The target was a cellulose synthase (UDP-forming) from Sphingobium, possibly a single domain of that protein.

Target sequence: MLFVKSFPVAEGQDMALLGHDREAIARFASLLLTEIAATATDEQMSGFFLSIGKRLAASYPTGNVRELERLTQHANLVWQAFNWGHVRFDMDDEGIDIFHEDLPRSLEGDAQGLWSRAAPLILKGAYDAWFRQVGGGGRLSTSIQRREAGRVELRHGI

Starting sequence of the 85-residue minibinder: QKKQKIYPLTYRRVIKEYVKENGLSEEYFQAMLKRLQKADDIVDELEGSDDPETRAIIDAFQNGAGDLDFKQLIAIMDKIEKLAQ

Predicted structure:
């Protein structure tokens, strides 16, 4: 006999269940980060996080975007969906400054603080890949200039 | 706000490297930047064209920034300038 139950969820219980799901996912991600840190060299870890960023940008491609304002809009829709803050760009004659703010400062269950290392590298990979999509090509690269809790400054250029 | 396109940044790098390698003047560099800007303006005006040859030239300019050297950049700008005639 197949037994099927329907469990009604009150409105307040819906909010509590959402909080538990987010915490559980964050704790799983923290276990994954910990395992990677325990088994990989620093170079392998950095490459892994860069690859996550590149895959993120491939999952949310810019299409036919060629303008910085349109790229800003695209990127901020993605970050809003991830709840990873927002970005602004400032272009000069030689490159583009990237100011990413309101990143999560920590990840639930991440006792070692590995998120603070992972997030800037994921962003580096994502922005580098998006700039290549919009016509930057291989002559320019993306580098991390400054990292603080919840903030990353990068530059796409030389 | 004027449209800030990303690919001209790569072309500015190509021009700057060529000028440095060949000992060319600042005046030459600025002339090439003006030429690049004019080519970009022409592309903006023709971006809606359905003509396949025009589309191919525009695509080569906008998508080729990472791959072109200076002489190839000059060749593509020549083609763009002819489209405006």

The site on the target combined a hydrophobic patch (L68, M91, I96, F131 and V134) with several loops. One carried R66 and E67, another the acidic pair D93 and E94, and a third ran through four glycines, G135 to G138, into R139 and L140, with I158 nearby. All structures and effects on binding described here were computed, not measured in an experiment.

## Design 1: K5I+Y7M+G66Q

In the starting binder, Y7 lay against target G135, while K5 grazed target R66, E67 and M91, and G66 skirted the glycine loop. With K5I+Y7M+G66Q, modelled binding dropped sharply. The binder could not be placed with confidence, and no single edit could be blamed.

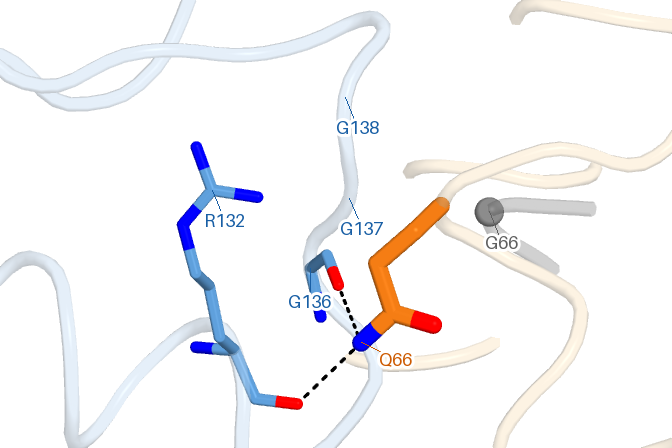
Binder G66Q near target R132 and G136 to G138, with the old side chain gray, the new one orange and target residues blue. Only one of the repeated predictions is pictured each time, with dashes for its possible hydrogen bonds; the text counts only contacts that most of the models share.

## Design 2: L9P+T10V+L68F

Binder L9 nestled against target D93 to I96 and L140, T10 hydrogen-bonded to the target G136 backbone, and the backbone of binder L68 bonded to target R139. L9P+T10V+L68F gave a far poorer predicted binder than the start. No reliable complex emerged. Proline may have distorted the first helix, and valine lacks threonine's hydroxyl, but these effects were not separated.

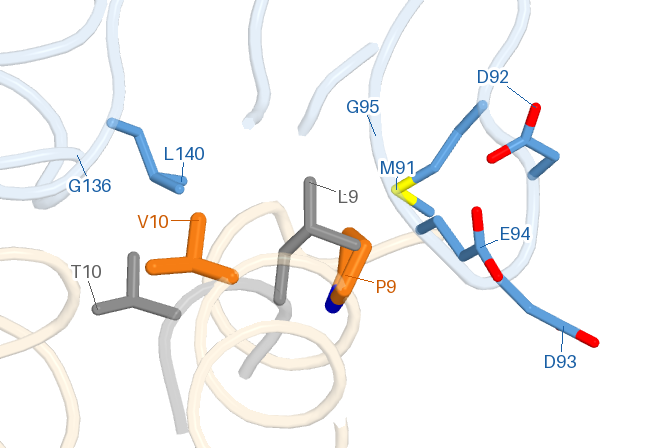
Binder L9P+T10V beside target M91 to G95, G136 and L140.

## Design 3: Q4A+K16N+G66R

Binder Q4 paired its backbone with that of target L68 and touched target M91, K16 formed a salt bridge with target E94, and G66 made only glancing contact. Together, Q4A+K16N+G66R weakened the predicted interaction. A4 kept both contacts and binder R66 reached target G137, but N16 no longer held E94. Binder K3 also lost its salt bridge and T10 its hydrogen bond, so the cost was probably shared among several polar contacts.

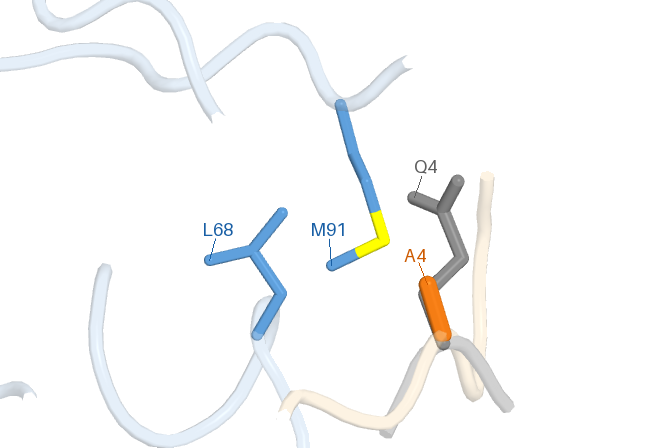
Binder Q4A beside target L68 and M91.

## Design 4: I6W+E17D+G66E

Binder I6 sat among target L68, I96, F131 and V134, E17 formed a salt bridge with target R139, and G66 bordered the glycine loop. I6W+E17D+G66E was predicted to weaken binding greatly. The complex was too uncertain to assign contacts. Tryptophan may have been too large for the hydrophobic patch, although the two acidic edits could also have contributed.

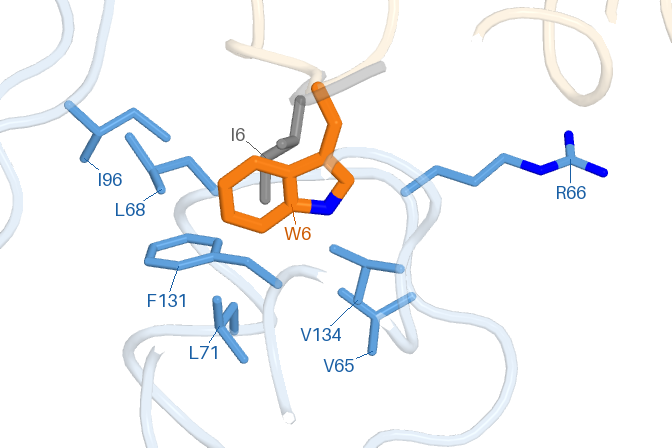
Binder I6W among target L68, L71, I96, F131 and V134.

## Design 5: D50T

Binder D50 lay in a loop with no lasting target contact. D50T left predicted affinity about where it was. Threonine made no lasting contact either, which probably explained the result, and the start remained the best design so far.

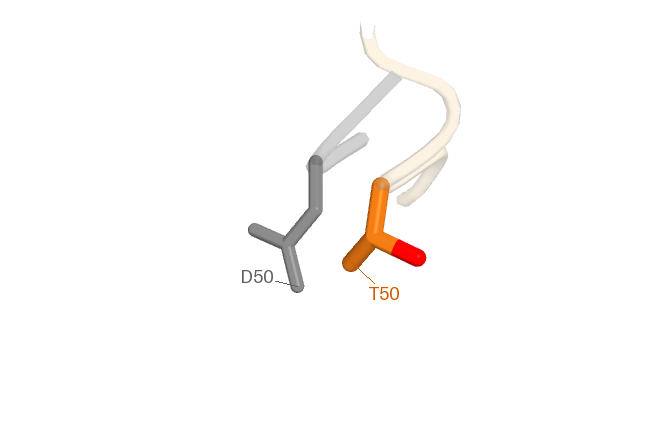
Binder D50T, with no target residue close enough to be drawn.

## Design 6: R13H

R13, on the binder's first helix, rested against target I158. The computed effect of R13H was favorable, and this became the best design so far. H13 touched both L140 and I158 of the target. Elsewhere, the binder's A65 backbone gained a hydrogen bond to target R139, while T10 lost its bond to target G136 and R12 its salt bridge with target D93. A compact, largely neutral ring plausibly suited this nonpolar spot better than a long, charged arginine.

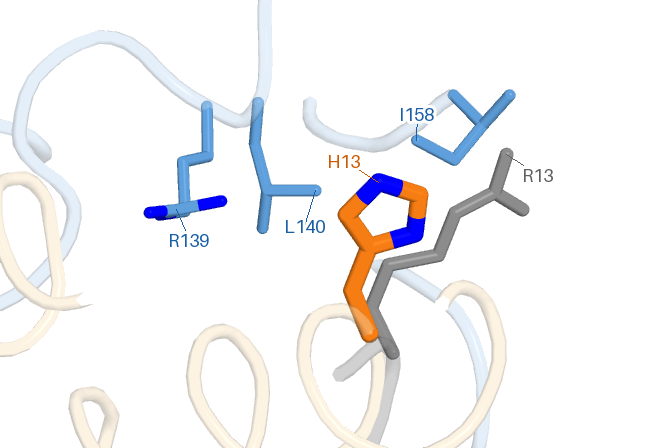
Binder R13H beside target R139, L140 and I158.

## Design 7: K5D+I6E+G66E

Binder I6 now lay against target L68, L71, F131 and V134, whereas K5 and G66 remained peripheral. On introducing K5D+I6E+G66E, modelled binding fell steeply below that of design 6. No dependable arrangement was found. Burying a carboxylate among hydrophobic side chains is costly, which made I6E a plausible, though unisolated, cause.

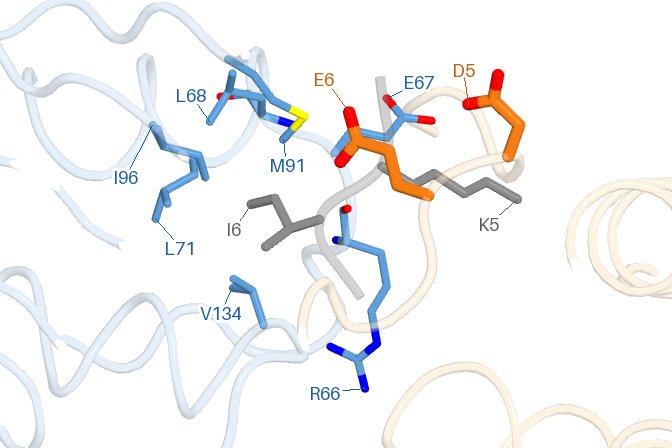
Binder K5D+I6E, laid onto the earlier design's pose, near target R66, E67, L68, I96 and V134.

## Design 8: K3P+I6V+L68Q

Binder K3 leaned on target E67, I6 occupied the hydrophobic patch, and binder L68 bonded through its backbone to target R139. K3P+I6V+L68Q yielded a better predicted binder than design 6, and all three edits were carried forward. P3 and Q68 kept their predecessors' contacts. V6 retained a backbone bond to target R66 and touched target I96, F131 and V134. Binder H13 gained a hydrogen bond to the target E94 backbone and R12 recovered its salt bridge, although T10 and A65 lost hydrogen bonds. The smaller valine may have let the helix settle differently, or proline may have stiffened the loop before it.

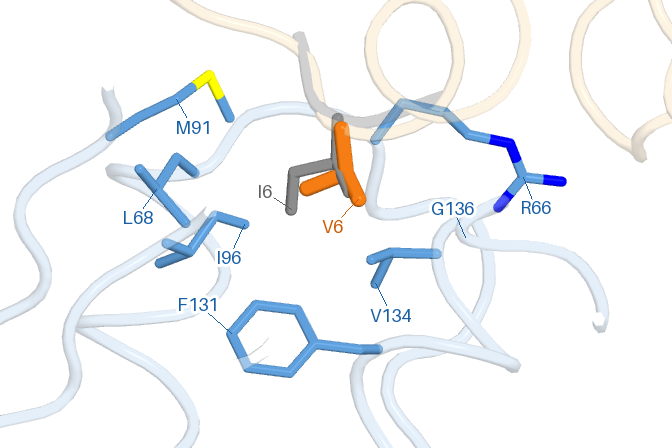
Binder I6V among target R66, L68, I96, F131 and V134.

## Design 9: K5G+R12Y+D69N

Binder R12 was paired with target D93, while K5 and D69 scarcely met the target. K5G+R12Y+D69N greatly weakened the computed interaction relative to design 8. Y12 lay against target D93 and E94 without a complementary charge, and binder V6 exchanged target F131 for L68. Both the missing salt bridge and the flexibility of glycine could have mattered.

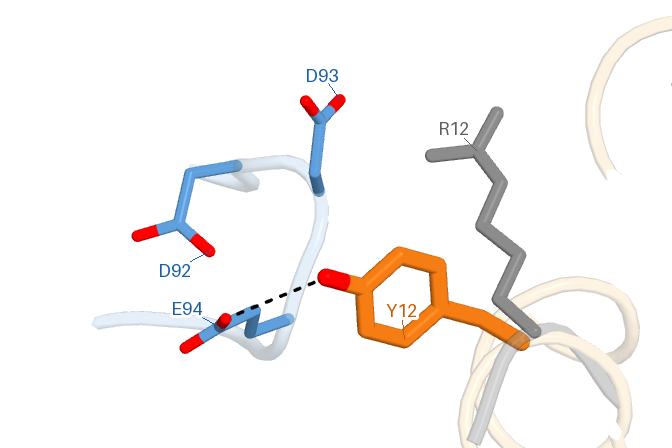
Binder R12Y beside target D92, D93 and E94.

## Design 10: D50T

Binder D50 still had no persistent target contact in design 8. In this background, D50T was predicted to leave binding essentially unchanged. T50 likewise appeared to lie outside the interface, and the edit was not kept.

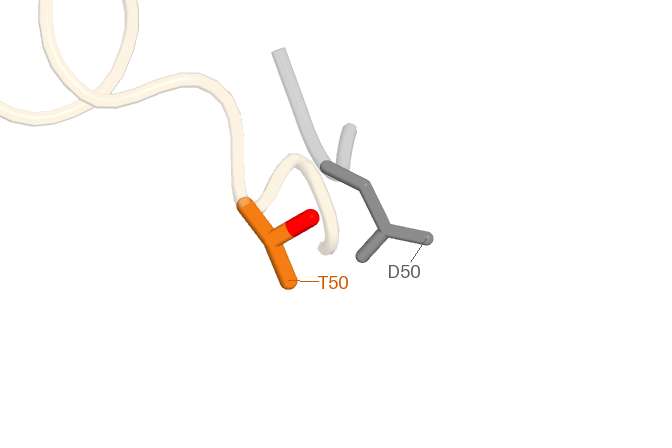
Binder D50T, with no target residue near enough to appear.

## Design 11: P3H+Q4F+L9E

Binder P3 touched target E67, Q4 engaged target L68 and M91, and L9 covered target E94, G95, I96 and L140. P3H+Q4F+L9E reduced predicted affinity severely. The binder's position was left unresolved. Glutamate at position 9 would bring negative charge next to the target's acidic loop, one possible cause among the three edits.

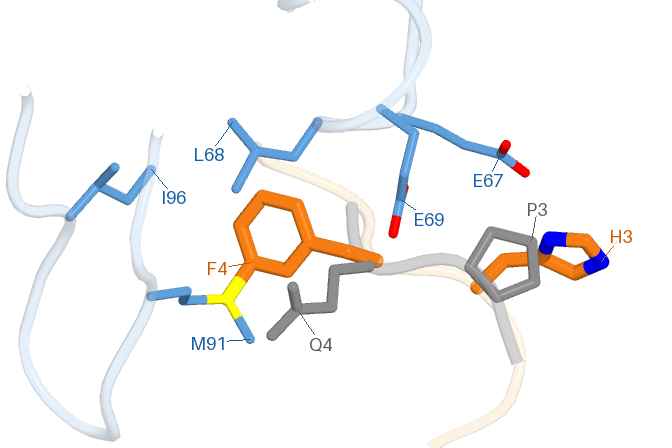
Binder P3H+Q4F near target E67, L68, E69, M91 and I96.

## Design 12: L9P+V14T+K16H

Binder L9 lay between the target's acidic loop and L140, V14 touched target R139, and K16 paired with target E94. The modelled effect of L9P+V14T+K16H was strongly unfavorable. P9 contacted target M91 and D93 to G95 but missed I96 and L140, T14 only brushed R139, and H16 had no stable partner. Binder Y7, R12 and H13 also lost contacts, suggesting a disturbance along the first helix.

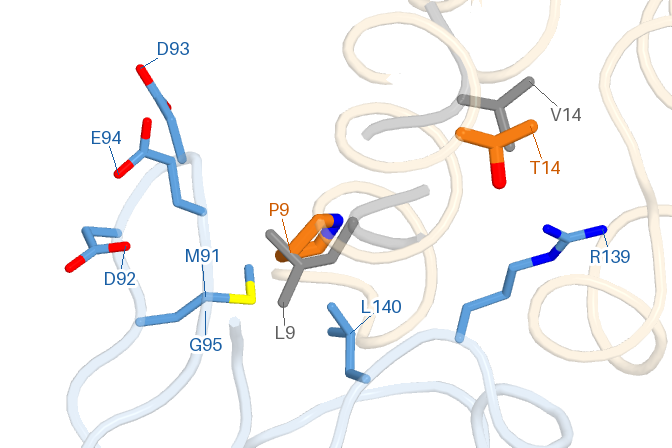
Binder L9P+V14T beside target M91 to G95, R139 and L140.

## Design 13: L9H+T10D+D69I

Binder L9 reached target I96 and L140, T10 rested on target G136, and D69 grazed target R139. With L9H+T10D+D69I, modelled binding declined markedly. No trustworthy complex was obtained. A polar ring at position 9 and a charge against the glycine loop may both have been hard to accommodate.

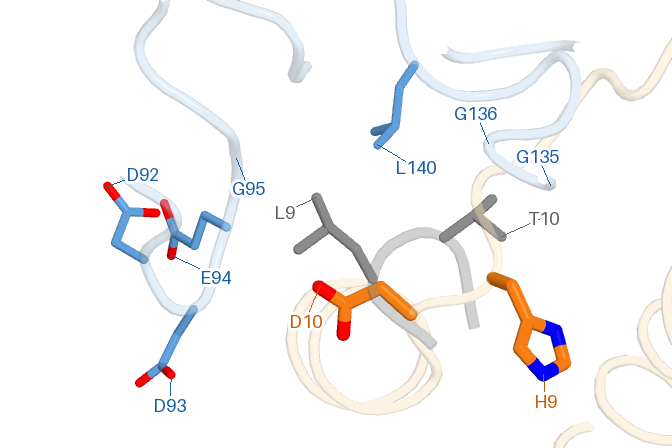
Binder L9H+T10D, laid onto the earlier design's pose, near target D92 to G95, G135, G136 and L140.

## Design 14: V6I+H13R+D67N

Binder V6 occupied the hydrophobic patch, H13 bonded to the target E94 backbone, and D67 held target G138 and R139 through hydrogen bonds and a salt bridge. V6I+H13R+D67N made a poorer predicted binder than design 8. I6 touched target E67, L68 and L71 in place of I96, R13 kept target L140 and I158 but lost E94, and N67 disengaged. The decline agreed with the earlier preference for histidine, although the other edits may have shared responsibility.

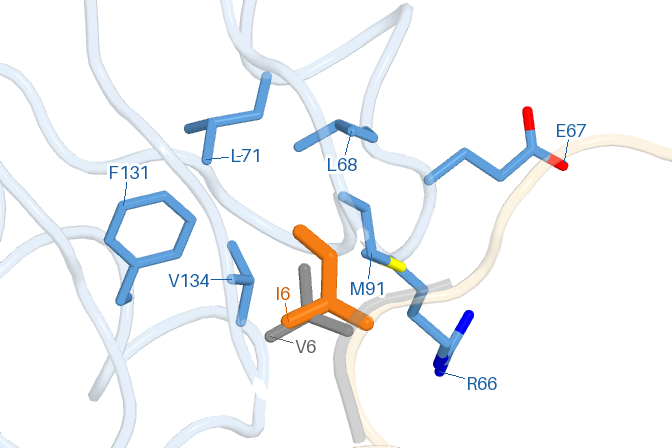
Binder V6I among target R66, E67, L68, L71, F131 and V134.

## Design 15: Q4W+V14W+N63Y

Binder Q4 met target L68 and M91, V14 lay against target R139, and N63 hydrogen-bonded to target R66. Q4W+V14W+N63Y weakened the predicted interaction by a wide margin. Both tryptophans preserved the earlier contacts, but Y63 switched to target N64, and binder R12 lost its salt bridge and D67 its hydrogen bonds. The added bulk may have displaced these polar groups.

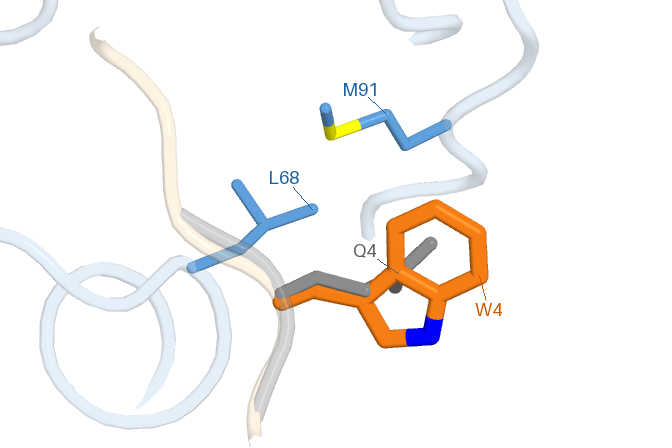
Binder Q4W beside target L68 and M91.

## Design 16: P3I+Y7F+L9Y

Binder P3 contacted target E67, Y7 lay on target G135, and L9 sat against target E94 to I96 and L140. P3I+Y7F+L9Y was predicted to make binding much weaker, leaving design 8 the best design so far. The binding geometry could not be established. Tyrosine may have fitted leucine's place poorly, but there were no contacts to confirm this.

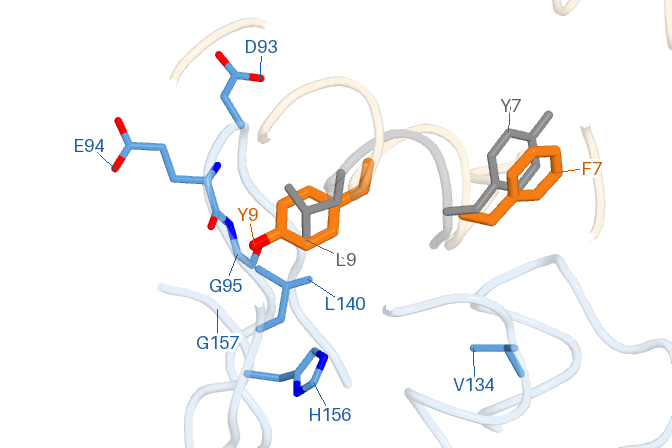
Binder Y7F+L9Y near target D93 to G95, V134 and L140.

## Design 17: Q68F+A75E+I80V

Binder Q68 bonded through its backbone to target R139, while A75 and I80, on the fourth helix, had no sustained target contact. Q68F+A75E+I80V improved predicted affinity and became the best design so far. F68 only skimmed R139, and E75 and V80 stayed off the interface. Binder V6 and T10 gained contacts with target G135 and E17 packed against R139, but R12 lost its salt bridge and D67 its hydrogen bonds. These mixed changes did not clearly explain the gain.

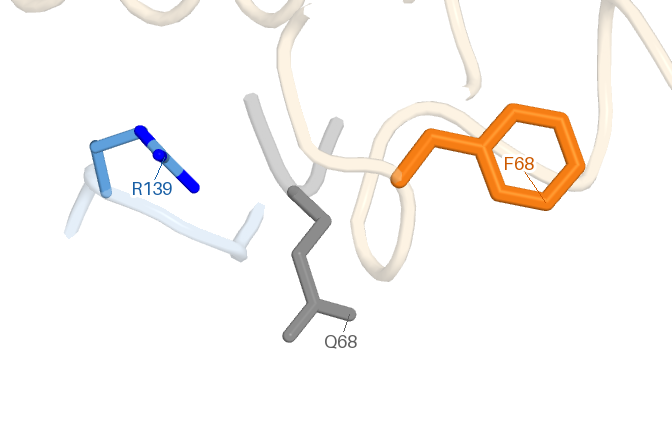
Binder Q68F beside target R139.

## Design 18: H13Q

Binder H13 touched target E94, L140 and I158 and hydrogen-bonded to the E94 backbone. The computed effect of H13Q was strongly unfavorable relative to design 17. Q13 still reached L140 and I158 but lost E94, and binder L9 slipped off target L140. Merely touching the two hydrophobic residues thus seemed insufficient, and the shape and bonding geometry of the ring probably mattered.

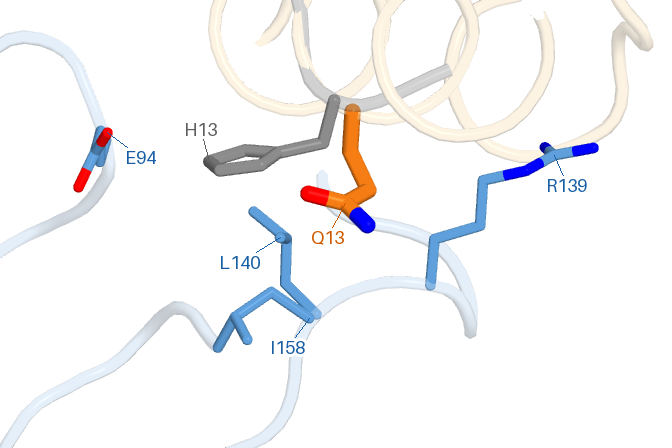
Binder H13Q beside target E94, R139, L140 and I158.

## The resulting interface

Design 17 was the best overall and was predicted to bind far better than the start. It carried K3P+I6V+R13H+L68F+A75E+I80V.

Final sequence: QKPQKVYPLTYRHVIKEYVKENGLSEEYFQAMLKRLQKADDIVDELEGSDDPETRAIIDAFQNGAGDFDFKQLIEIMDKVEKLAQ

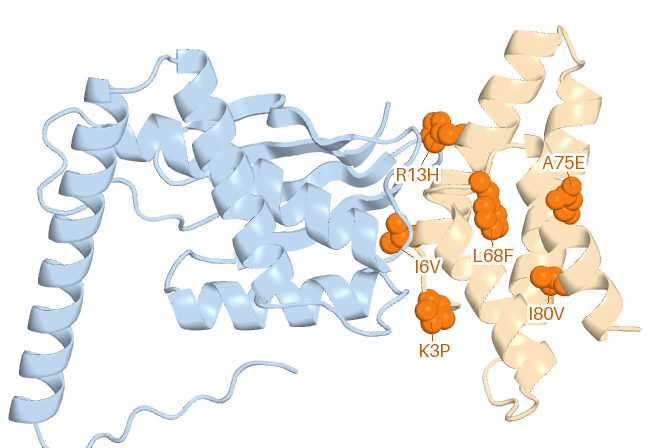
The whole final complex, with the target pale blue, the binder pale orange and side chains that differ from the start as orange spheres.

The predictions favored an interface carried by the binder's first helix and the loop before it, anchored by backbone hydrogen bonds from positions 4 and 6 to target L68 and R66. Position 6 suited a modest aliphatic side chain, with valine facing target I96, F131 and V134 in the best designs, and position 9 suited leucine against target I96 and L140. Histidine at position 13 was the only preference isolated by single edits, outperforming both arginine and glutamine.

Around this core, the favored design kept Y7 and T10 against the glycine loop, R12 and K16 facing the target's acidic D93 and E94, V14 and E17 against target R139, and N63 bonded to target R66. The predictions disfavored designs with tryptophan or glutamate at position 6, with proline, glutamate, histidine or tyrosine at position 9, or without the positive charge at position 12 or 16, although each of these edits came with others. On balance, they favored compact hydrophobic side chains at the centre, histidine beside them and complementary charges at the rim, with added bulk or charge in the core best avoided.